Side-chain swaps in a minibinder against a SUF system NifU family protein

The target is a bacterial SUF system NifU family Fe-S cluster assembly protein.

Target sequence: MMDLKELYRDVILDHNRHPRNFGRIESADRSAQGHNPLCGDELSLFLRMNGTRVEDIRFEARGCAISTASASLMTEAVKGKERAAIRELFEEMHRLLTRHDEVPAASLGKLAALSGVREFPARVKCASLCWHTLNAALDHDAATVSTE

Starting binder sequence: SKKRLKLYKKVFKEAKKEFKSPKGLPKKYKKEMIRDYYNFLFEDYDDEDLYEELVDDDDDDDDDEEMTPEMQDEYDIHMISMYAFGLVLKKNQ

Predicted structure:
């Protein structure tokens, strides 16, 4: 039990300090930009597609530690996955961030470290920005979204 | 649950020590962390004696120091991780 709470904190800190898949994809197949006008978070997301599979995903961000860590965790979780599996993850993450009566699914792995965000309404938008940006990138060739 | 209550008390006392450790956060916010975690963990309990037992009402004067954005992120990361742990704990009960 003690190891789990240190693990969750360390996951968030690590992904903020050493974000995975940080950067751009030159000539990305899909891209999207997201922003949170309340706190000023900004995110650019770049996808390389192989059919319905996200073969590579990278992001650039300016914002709070939570939005950066969430984006890093997201890119790690979705890289190499089919669009259908990513849709399932998106729905699980939506429940994790907004539903107080549900326990996070075991399939979320490291993403479960973010389940406590639901207790901080002001941080829900920070954690969810990258997921809305990803959804827009998968639905359109180039898009801009706002958490407003 | 009497067994659940004993477990939750143990977990809360460990968390309280972690929130009180020396850190760059002002005392006022450490007190808020303790109160917020109590309300989260014991939300199903309506017991003023339990609150008084676990949550000391310290004599500390209010710190009027404001958090920098970096301090706020640190505060929120600690609380988010503790809530995530508490959710796993509640799932197993």
């Amino acid at each position: 039990m003690m190891d789990l709470k240190e693990l969750y904190r360390d996951v968030i800190l690590d992904h903020n300090r050493h974000p995975r898949n940080f950067g751009r994809i030159e000539s990305a197949d899909r891209s999207a930009q997201g922003h949170n006008p309340l706190c000023g978070d900004e995110l650019s997301l770049f996808l390389r597609m192989n059919g319905t599979r996200v073969e590579d995903i990278r992001f650039e961000a300016r914002g709070c530690a939570i939005s950066t860590a969430s984006a890093s965790l997201m890119t790690e979780a979705v890289k190499g996955k089919e669009r259908a599996a990513i849709r399932e993850l998106f729905e699980e993450m939506h429940r994790l961030l907004t539903r107080h009566d549900e326990v996070p699914a075991a399939s979320l792995g490291k993403l479960a470290a973010l389940s406590g965000v639901r207790e901080f309404p002001a941080r829900v938008k920070c954690a969810s920005l990258c997921w809305h940006t990803l959804n827009a990138a998968l639905d359109h060739d180039a898009a801009t979204v706002s958490t407003e | 649950s009497k067994k659940r209550l004993k477990l939750y008390k143990k977990v809360f006392k460990e968390a309280k020590k972690e929130f009180k450790s020396p850190k760059g956060l002002p005392k006022k916010y450490k007190k808020e962390m303790i109160r917020d975690y109590y309300n989260f963990l014991f939300e199903d309990y309506d017991d003023e004696d339990l609150y008084e037992e676990l949550v000391d009402d310290d004599d500390d004067d209010d710190d009027d120091e404001e958090m920098t954005p970096e301090m706020q992120d640190e505060y929120d990361i600690h609380m988010i991780s503790m809530y995530a742990f508490g959710l796993v704990l509640k799932k197993n009960q």

Every structure and binding outcome here is a computed prediction, and none has been checked by experiment.

Step 1. We swap D to Y at position 73 and Y to R at position 83, both in the binder's fourth helix. D73 hydrogen-bonds to the backbone of target A65 and forms a salt bridge with target R123, while Y83 lies against target G116, E119 and F120. By the model, this variant is far less likely to bind than the start, which remains the running best. It has no reliable placement on the target, so we cannot read new contacts or tell which swap matters more.

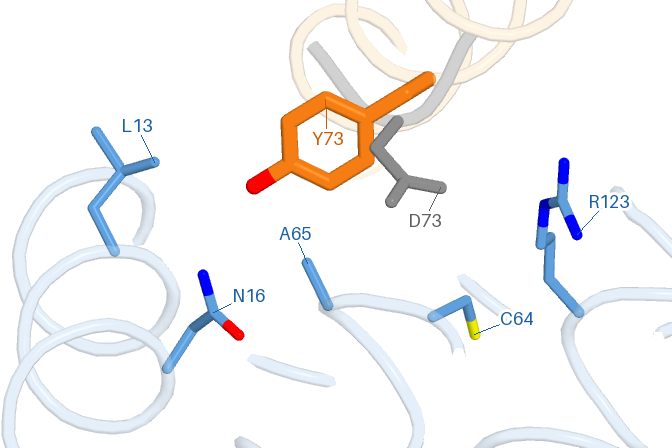
D to Y at position 73, with the old side chain in gray, the new one in orange, and target L13, N16, C64, A65 and R123 in blue. The close-ups each come from a single predicted structure, whose polar contacts are dashed; the text goes by what most predictions agree on, which may be fewer bonds.

Step 2. Next is I to V at position 80, in the same helix, where the isoleucine sits among target I66, L114, G116, V117 and F120. The model finds this design more likely to bind, and it becomes the running best. Valine keeps most of those neighbors, trading F120 for target I12, and binder D76 and I77 now reach target I66 and A65, respectively. Removing one carbon probably lets the helix settle more snugly into this hydrophobic patch, although binder E18 and D73 lose salt bridges.

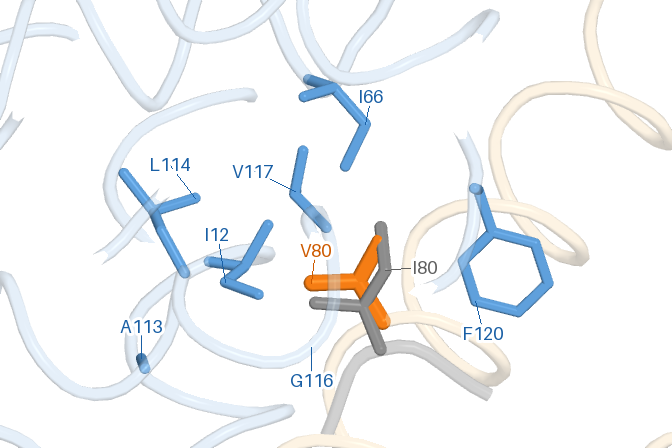
I to V at position 80, among target I12, I66, L114, G116, V117 and F120.

Step 3. Near the end of that helix we swap L to P at position 87 and K to A at position 91. L87 touches target S115 and R118; K91 touches target V103 and hydrogen-bonds to the backbone of target D101. Binding becomes far less likely in the model. Neither new residue holds a lasting contact. Proline may distort the helix, but its effect cannot be separated from the loss of the lysine.

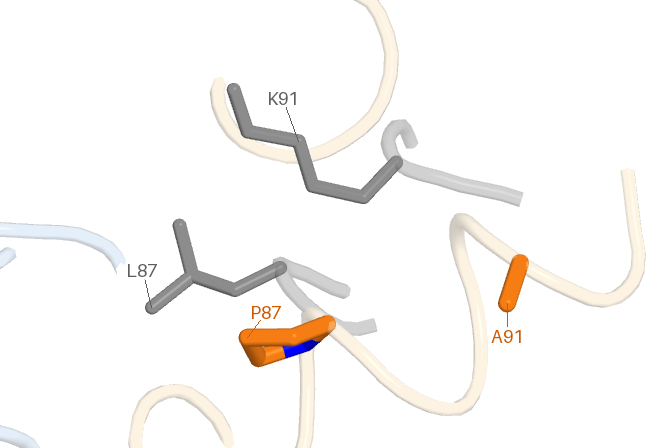
L to P at position 87 and K to A at position 91, with the old binder laid onto the new pose and no target residue near enough to draw.

Step 4. We pair G to S at position 24 with F to Y at position 85. G24 is a loop residue without a stable target contact, whereas F85, on the fourth helix, meets target M1, M2, L4 and K5. The result is more likely to bind, by the model, and both swaps join the running best. S24 still has no stable partner, Y85 rests on just L4 and K5, and binder E18 regains its salt bridge to target R9. A more polar ring may suit this spot, though neither swap is tested alone.

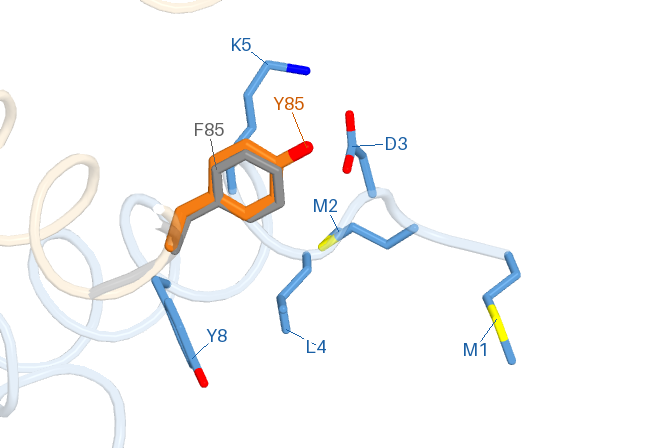
F to Y at position 85, beside target M1, M2, L4, K5 and Y8.

Step 5. Now comes M to Q at position 71, a fourth-helix site that does not steadily engage the target. Modelled binding is about as likely as before, and the running best keeps methionine. Glutamine finds no partner either, which probably explains the indifference.

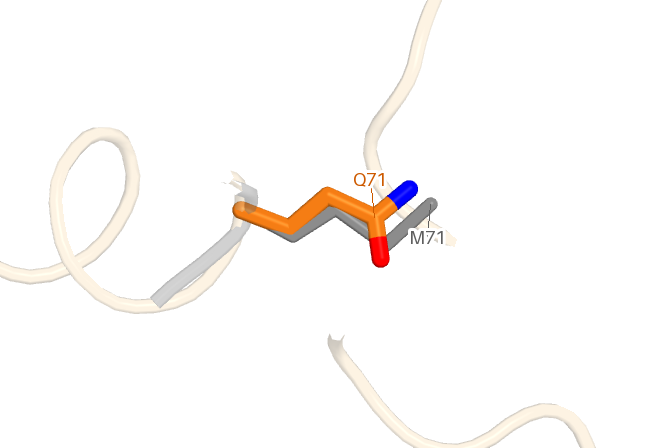
M to Q at position 71, with no target residue close enough to show.

Step 6. We swap F to K at position 40, in the second helix, and Y to F at position 83. F40 leans on target E119, and Y83 covers target G116, E119 and F120. The model makes this pair far less likely to bind. K40 gains a salt bridge to E119 and F83 keeps the tyrosine's neighbors, but binder Y75 and D76 let go of F120, and binder L87 of E119. The new charge pair apparently fails to repay the lost packing.

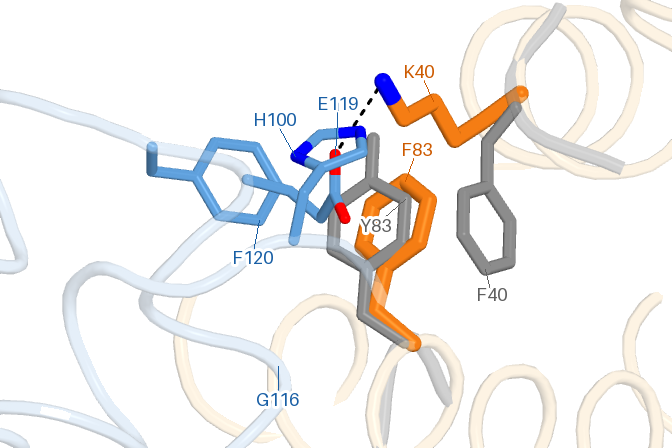
Y to F at position 83 and F to K at position 40, with target H100, G116, E119 and F120.

Step 7. Here F to K at position 40 comes with S to A at position 81. The phenylalanine contacts target E119, and the serine, on the fourth helix, contacts target Y8 and R9. Again the design is far less likely to bind, by the model. A81 keeps the serine's contacts, while K40 pairs with E119 and binder L87 loses touch with that residue. Suspicion falls on the lysine, shared with the previous step.

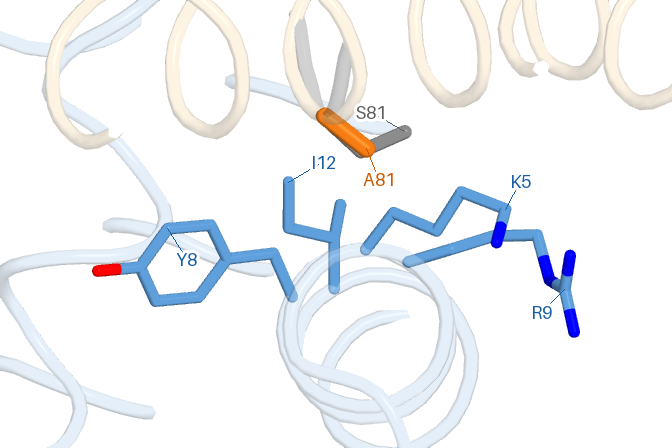
S to A at position 81, facing target K5, Y8, R9 and I12.

Step 8. This step combines F to K at position 40 with L to I at position 87. F40 touches target E119, and L87 spans target S115, R118 and E119. Compared with the running best, the predicted chance of binding is far lower. K40 forms its salt bridge, I87 reaches only S115 and R118, and binder Y75 and D76 come off target F120. Every lysine variant at position 40 has fallen well behind, suggesting that the ring is worth more than the charge, though the swap is never isolated.

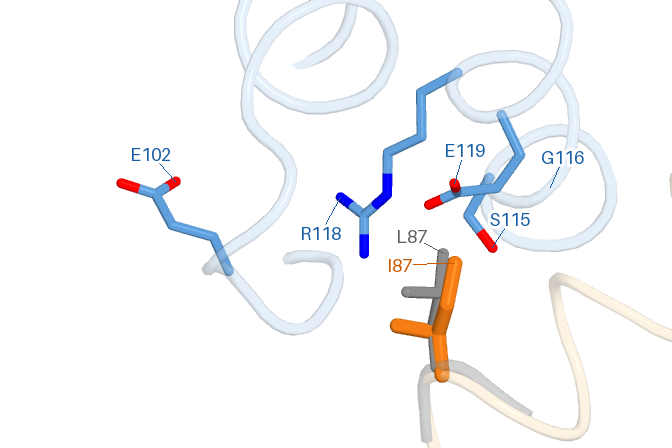
L to I at position 87, near target S115, G116, R118 and E119.

Step 9. We try S to K at position 81, where serine lies against target Y8 and R9. This swap alone leaves the design far less likely to bind in the model. No dependable bound arrangement emerges. A long, positive side chain plausibly crowds the site and is repelled by R9.

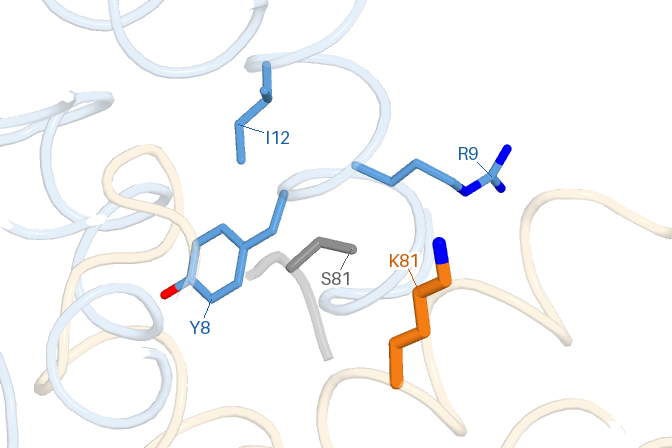
S to K at position 81, with the variant laid onto the earlier design's pose beside target Y8, R9 and I12.

Step 10. The swaps are E to D at position 14, in the first helix, and L to F at position 87. E14 forms a salt bridge with target K5 while sitting near the like-charged target D3; L87 contacts target S115, R118 and E119. By the model, binding is less likely. D14 only grazes K5, and F87 keeps R118 but otherwise turns toward target H100, E102 and P104. Either the shorter acid or the redirected bulk could be responsible.

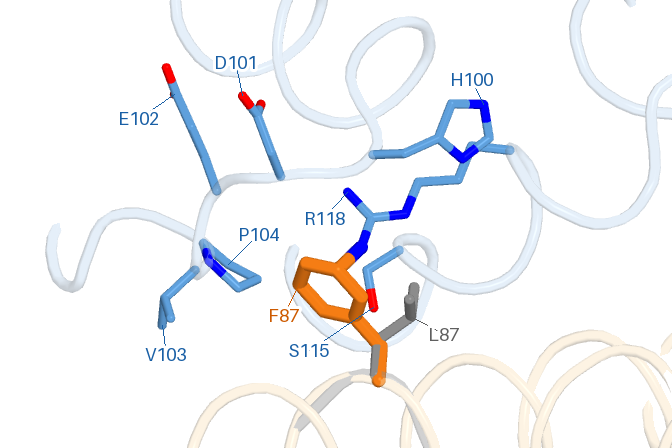
L to F at position 87, with target H100, E102, P104, S115 and R118.

Step 11. On the fourth helix we swap H to E at position 78 and S to A at position 81. H78 only brushes target R9, and S81 meets target Y8 and R9. This design is more likely to bind, the model says, and it takes over as the running best. E78 forms salt bridges with target K5 and R9, and A81 adds K5 to its neighbors. Glutamate complements those positive charges, while alanine is small and favors a helix, so both may help. The alanine's presence here also points back to K40 as the trouble in step 7.

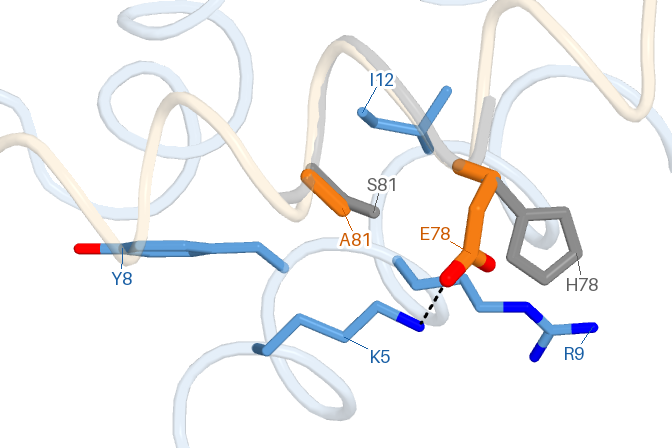
S to A at position 81 and H to E at position 78, opposite target K5, Y8, R9 and I12.

Step 12. Next come D to N at position 73 and I to L at position 77. D73 hydrogen-bonds to the backbone of target A65, and I77 nestles among target R9, I12, L13 and A65. The model judges the variant far less likely to bind. N73 keeps the hydrogen bond and adds target C64, while L77 exchanges R9 for target N16. Binder F40 and Y75 lose their contacts with target E119 and F120. The missing charge or the altered branching may change how the helix sits.

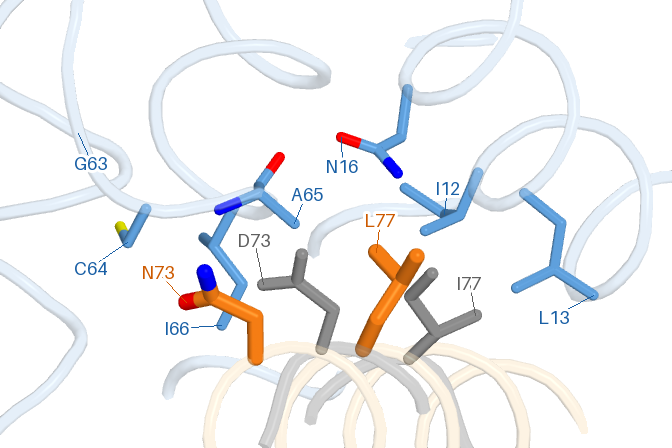
I to L at position 77 and D to N at position 73, with target I12, L13, N16, C64 and A65.

Step 13. We swap M to G at position 79 and V to M at position 80. M79 rests on target F120, and V80 now contacts target I12, I66, L114, G116, V117 and F120. Predicted binding becomes far less likely. The binder shifts on the target, G79 hardly reaches F120, and M80 loses I12 and L114. Glycine may loosen the helix, and methionine may be too long for the valine's place.

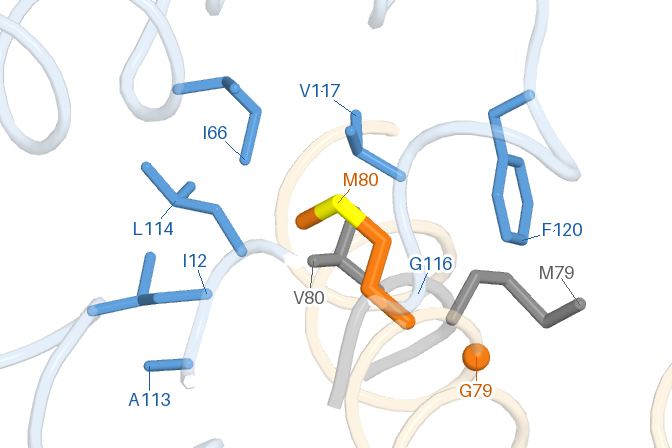
V to M at position 80 and M to G at position 79, among target I12, I66, L114, V117 and F120.

Step 14. Here we take V to I at position 80 and Y to F at position 83. V80 occupies the hydrophobic patch that includes target I12 and I66, and Y83 meets target G116, E119 and F120. Together they give a design far less likely to bind, by the model. I80 misses I12, F83 misses G116, and binder D76 loses I66 and F120. This agrees with the preference for valine in step 2, although removing the tyrosine hydroxyl may also cost something.

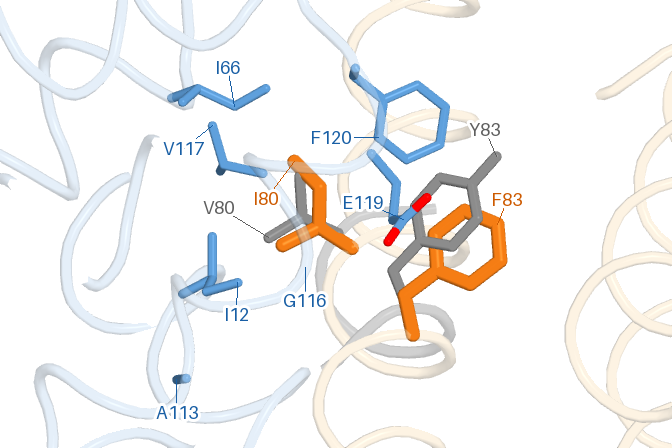
V to I at position 80 and Y to F at position 83, with target I12, I66, G116, E119 and F120.

Step 15. The next pair is D to E at position 73 and Y to F at position 75. D73 holds the backbone of target A65, and Y75 touches target F120. In the model, the likelihood of binding drops far below that of the running best. E73 still touches A65 but hydrogen-bonds to target N16 instead, and F75 has no lasting contact. Aspartate's shorter reach may matter, as may the tyrosine hydroxyl.

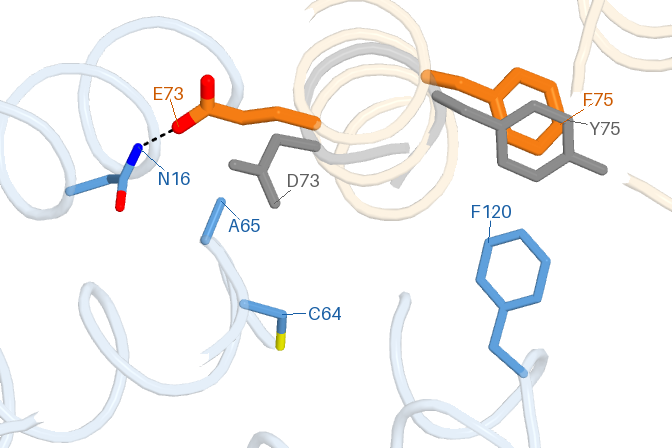
D to E at position 73 and Y to F at position 75, near target N16, C64, A65 and F120.

Step 16. We combine E to D at position 78 with V to I at position 80. E78 bridges target K5 and R9, while V80 sits in the patch lined by target I12, I66 and F120. The outcome is a variant far less likely to bind, according to the model. D78 pairs only with R9, and I80 loses I12 and F120. The acid seems too short and the hydrophobic residue too large, though their shares are unknown.

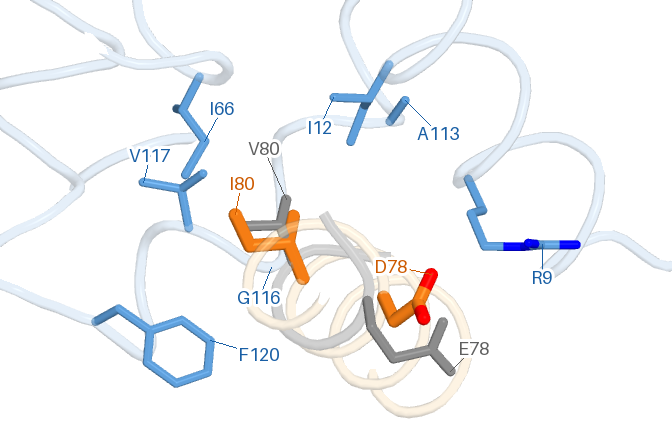
V to I at position 80 and E to D at position 78, with target R9, I12, I66, V117 and F120.

Step 17. We swap L to Y at position 87, where leucine lies along target S115, R118 and E119. By the model, the tyrosine version is far less likely to bind. It gains a hydrogen bond to E119 but leaves S115, and binder Y75 and D76 lose target F120. The larger ring probably disturbs the seating of the helix.

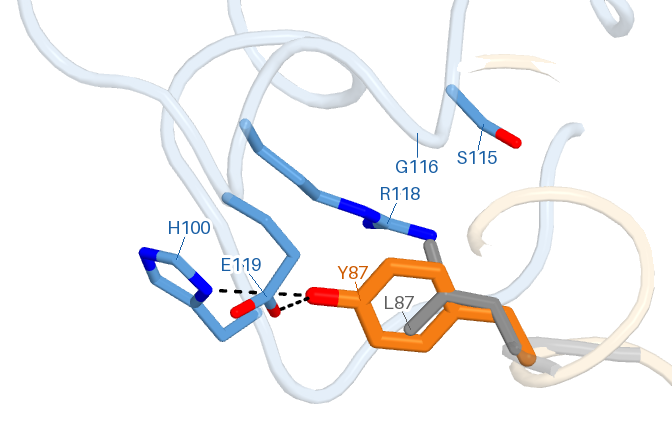
L to Y at position 87, beside target H100, S115, R118 and E119.

Step 18. We swap A to G at position 84, where the alanine touches target Y8. The model finds binding less likely, so alanine stays. G84 only skims target Y8, S115 and G116, and some packing against target E119 and F120 disappears elsewhere. The methyl group likely fills a small space and steadies the helix.

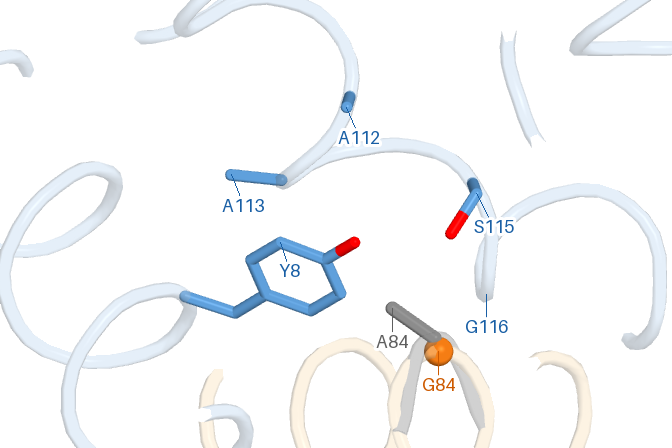
A to G at position 84, with target Y8, A113, S115 and G116.

The overall best is the design from step 11, which the model finds far more likely to bind than the start. It carries G to S at position 24, H to E at position 78, I to V at position 80, S to A at position 81 and F to Y at position 85.

Final binder sequence: SKKRLKLYKKVFKEAKKEFKSPKSLPKKYKKEMIRDYYNFLFEDYDDEDLYEELVDDDDDDDDDEEMTPEMQDEYDIEMVAMYAYGLVLKKNQ

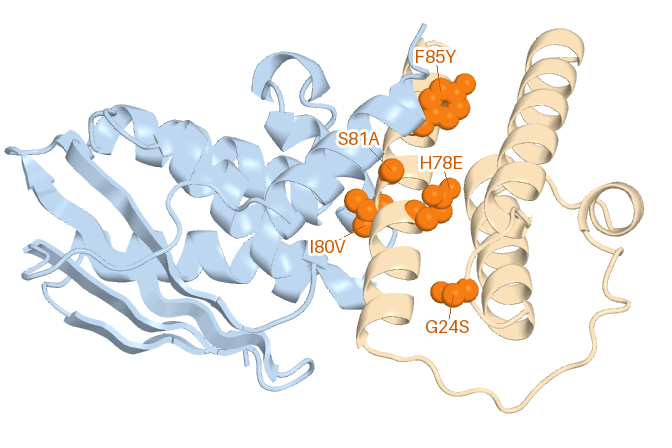
The whole final complex, with the target in pale blue, the binder in pale orange and the side chains that differ from the start as orange spheres.

So what does this target want? The predictions favor a closely fitted fourth helix, with binder positions 73 to 88 carrying most of the interface. At its center they favor compact side chains: valine at 80 in the hydrophobic patch around target I12, I66 and V117, and alanines at 81 and 84 against target Y8. Beside these, the best design places a glutamate at 78, long enough to reach target K5 and R9, an isoleucine at 77 against target I12 and L13, and a tyrosine at 85 on target L4 and K5. Binder D73 holds the backbone of target A65, and binder D76 pairs with target R123. Around target E119 and F120, the favored arrangement is aromatic and hydrophobic packing from binder F40, Y75, M79, Y83 and L87.

The predictions argue most directly against isoleucine at 80, lysine at 81, glycine at 84 and tyrosine at 87. From paired swaps, they also caution against lysine at 40, a shorter acid at 78, and replacing binder D73, Y83 or L87. An added salt bridge or hydrogen bond tends not to pay off in the model when the surrounding packing is lost.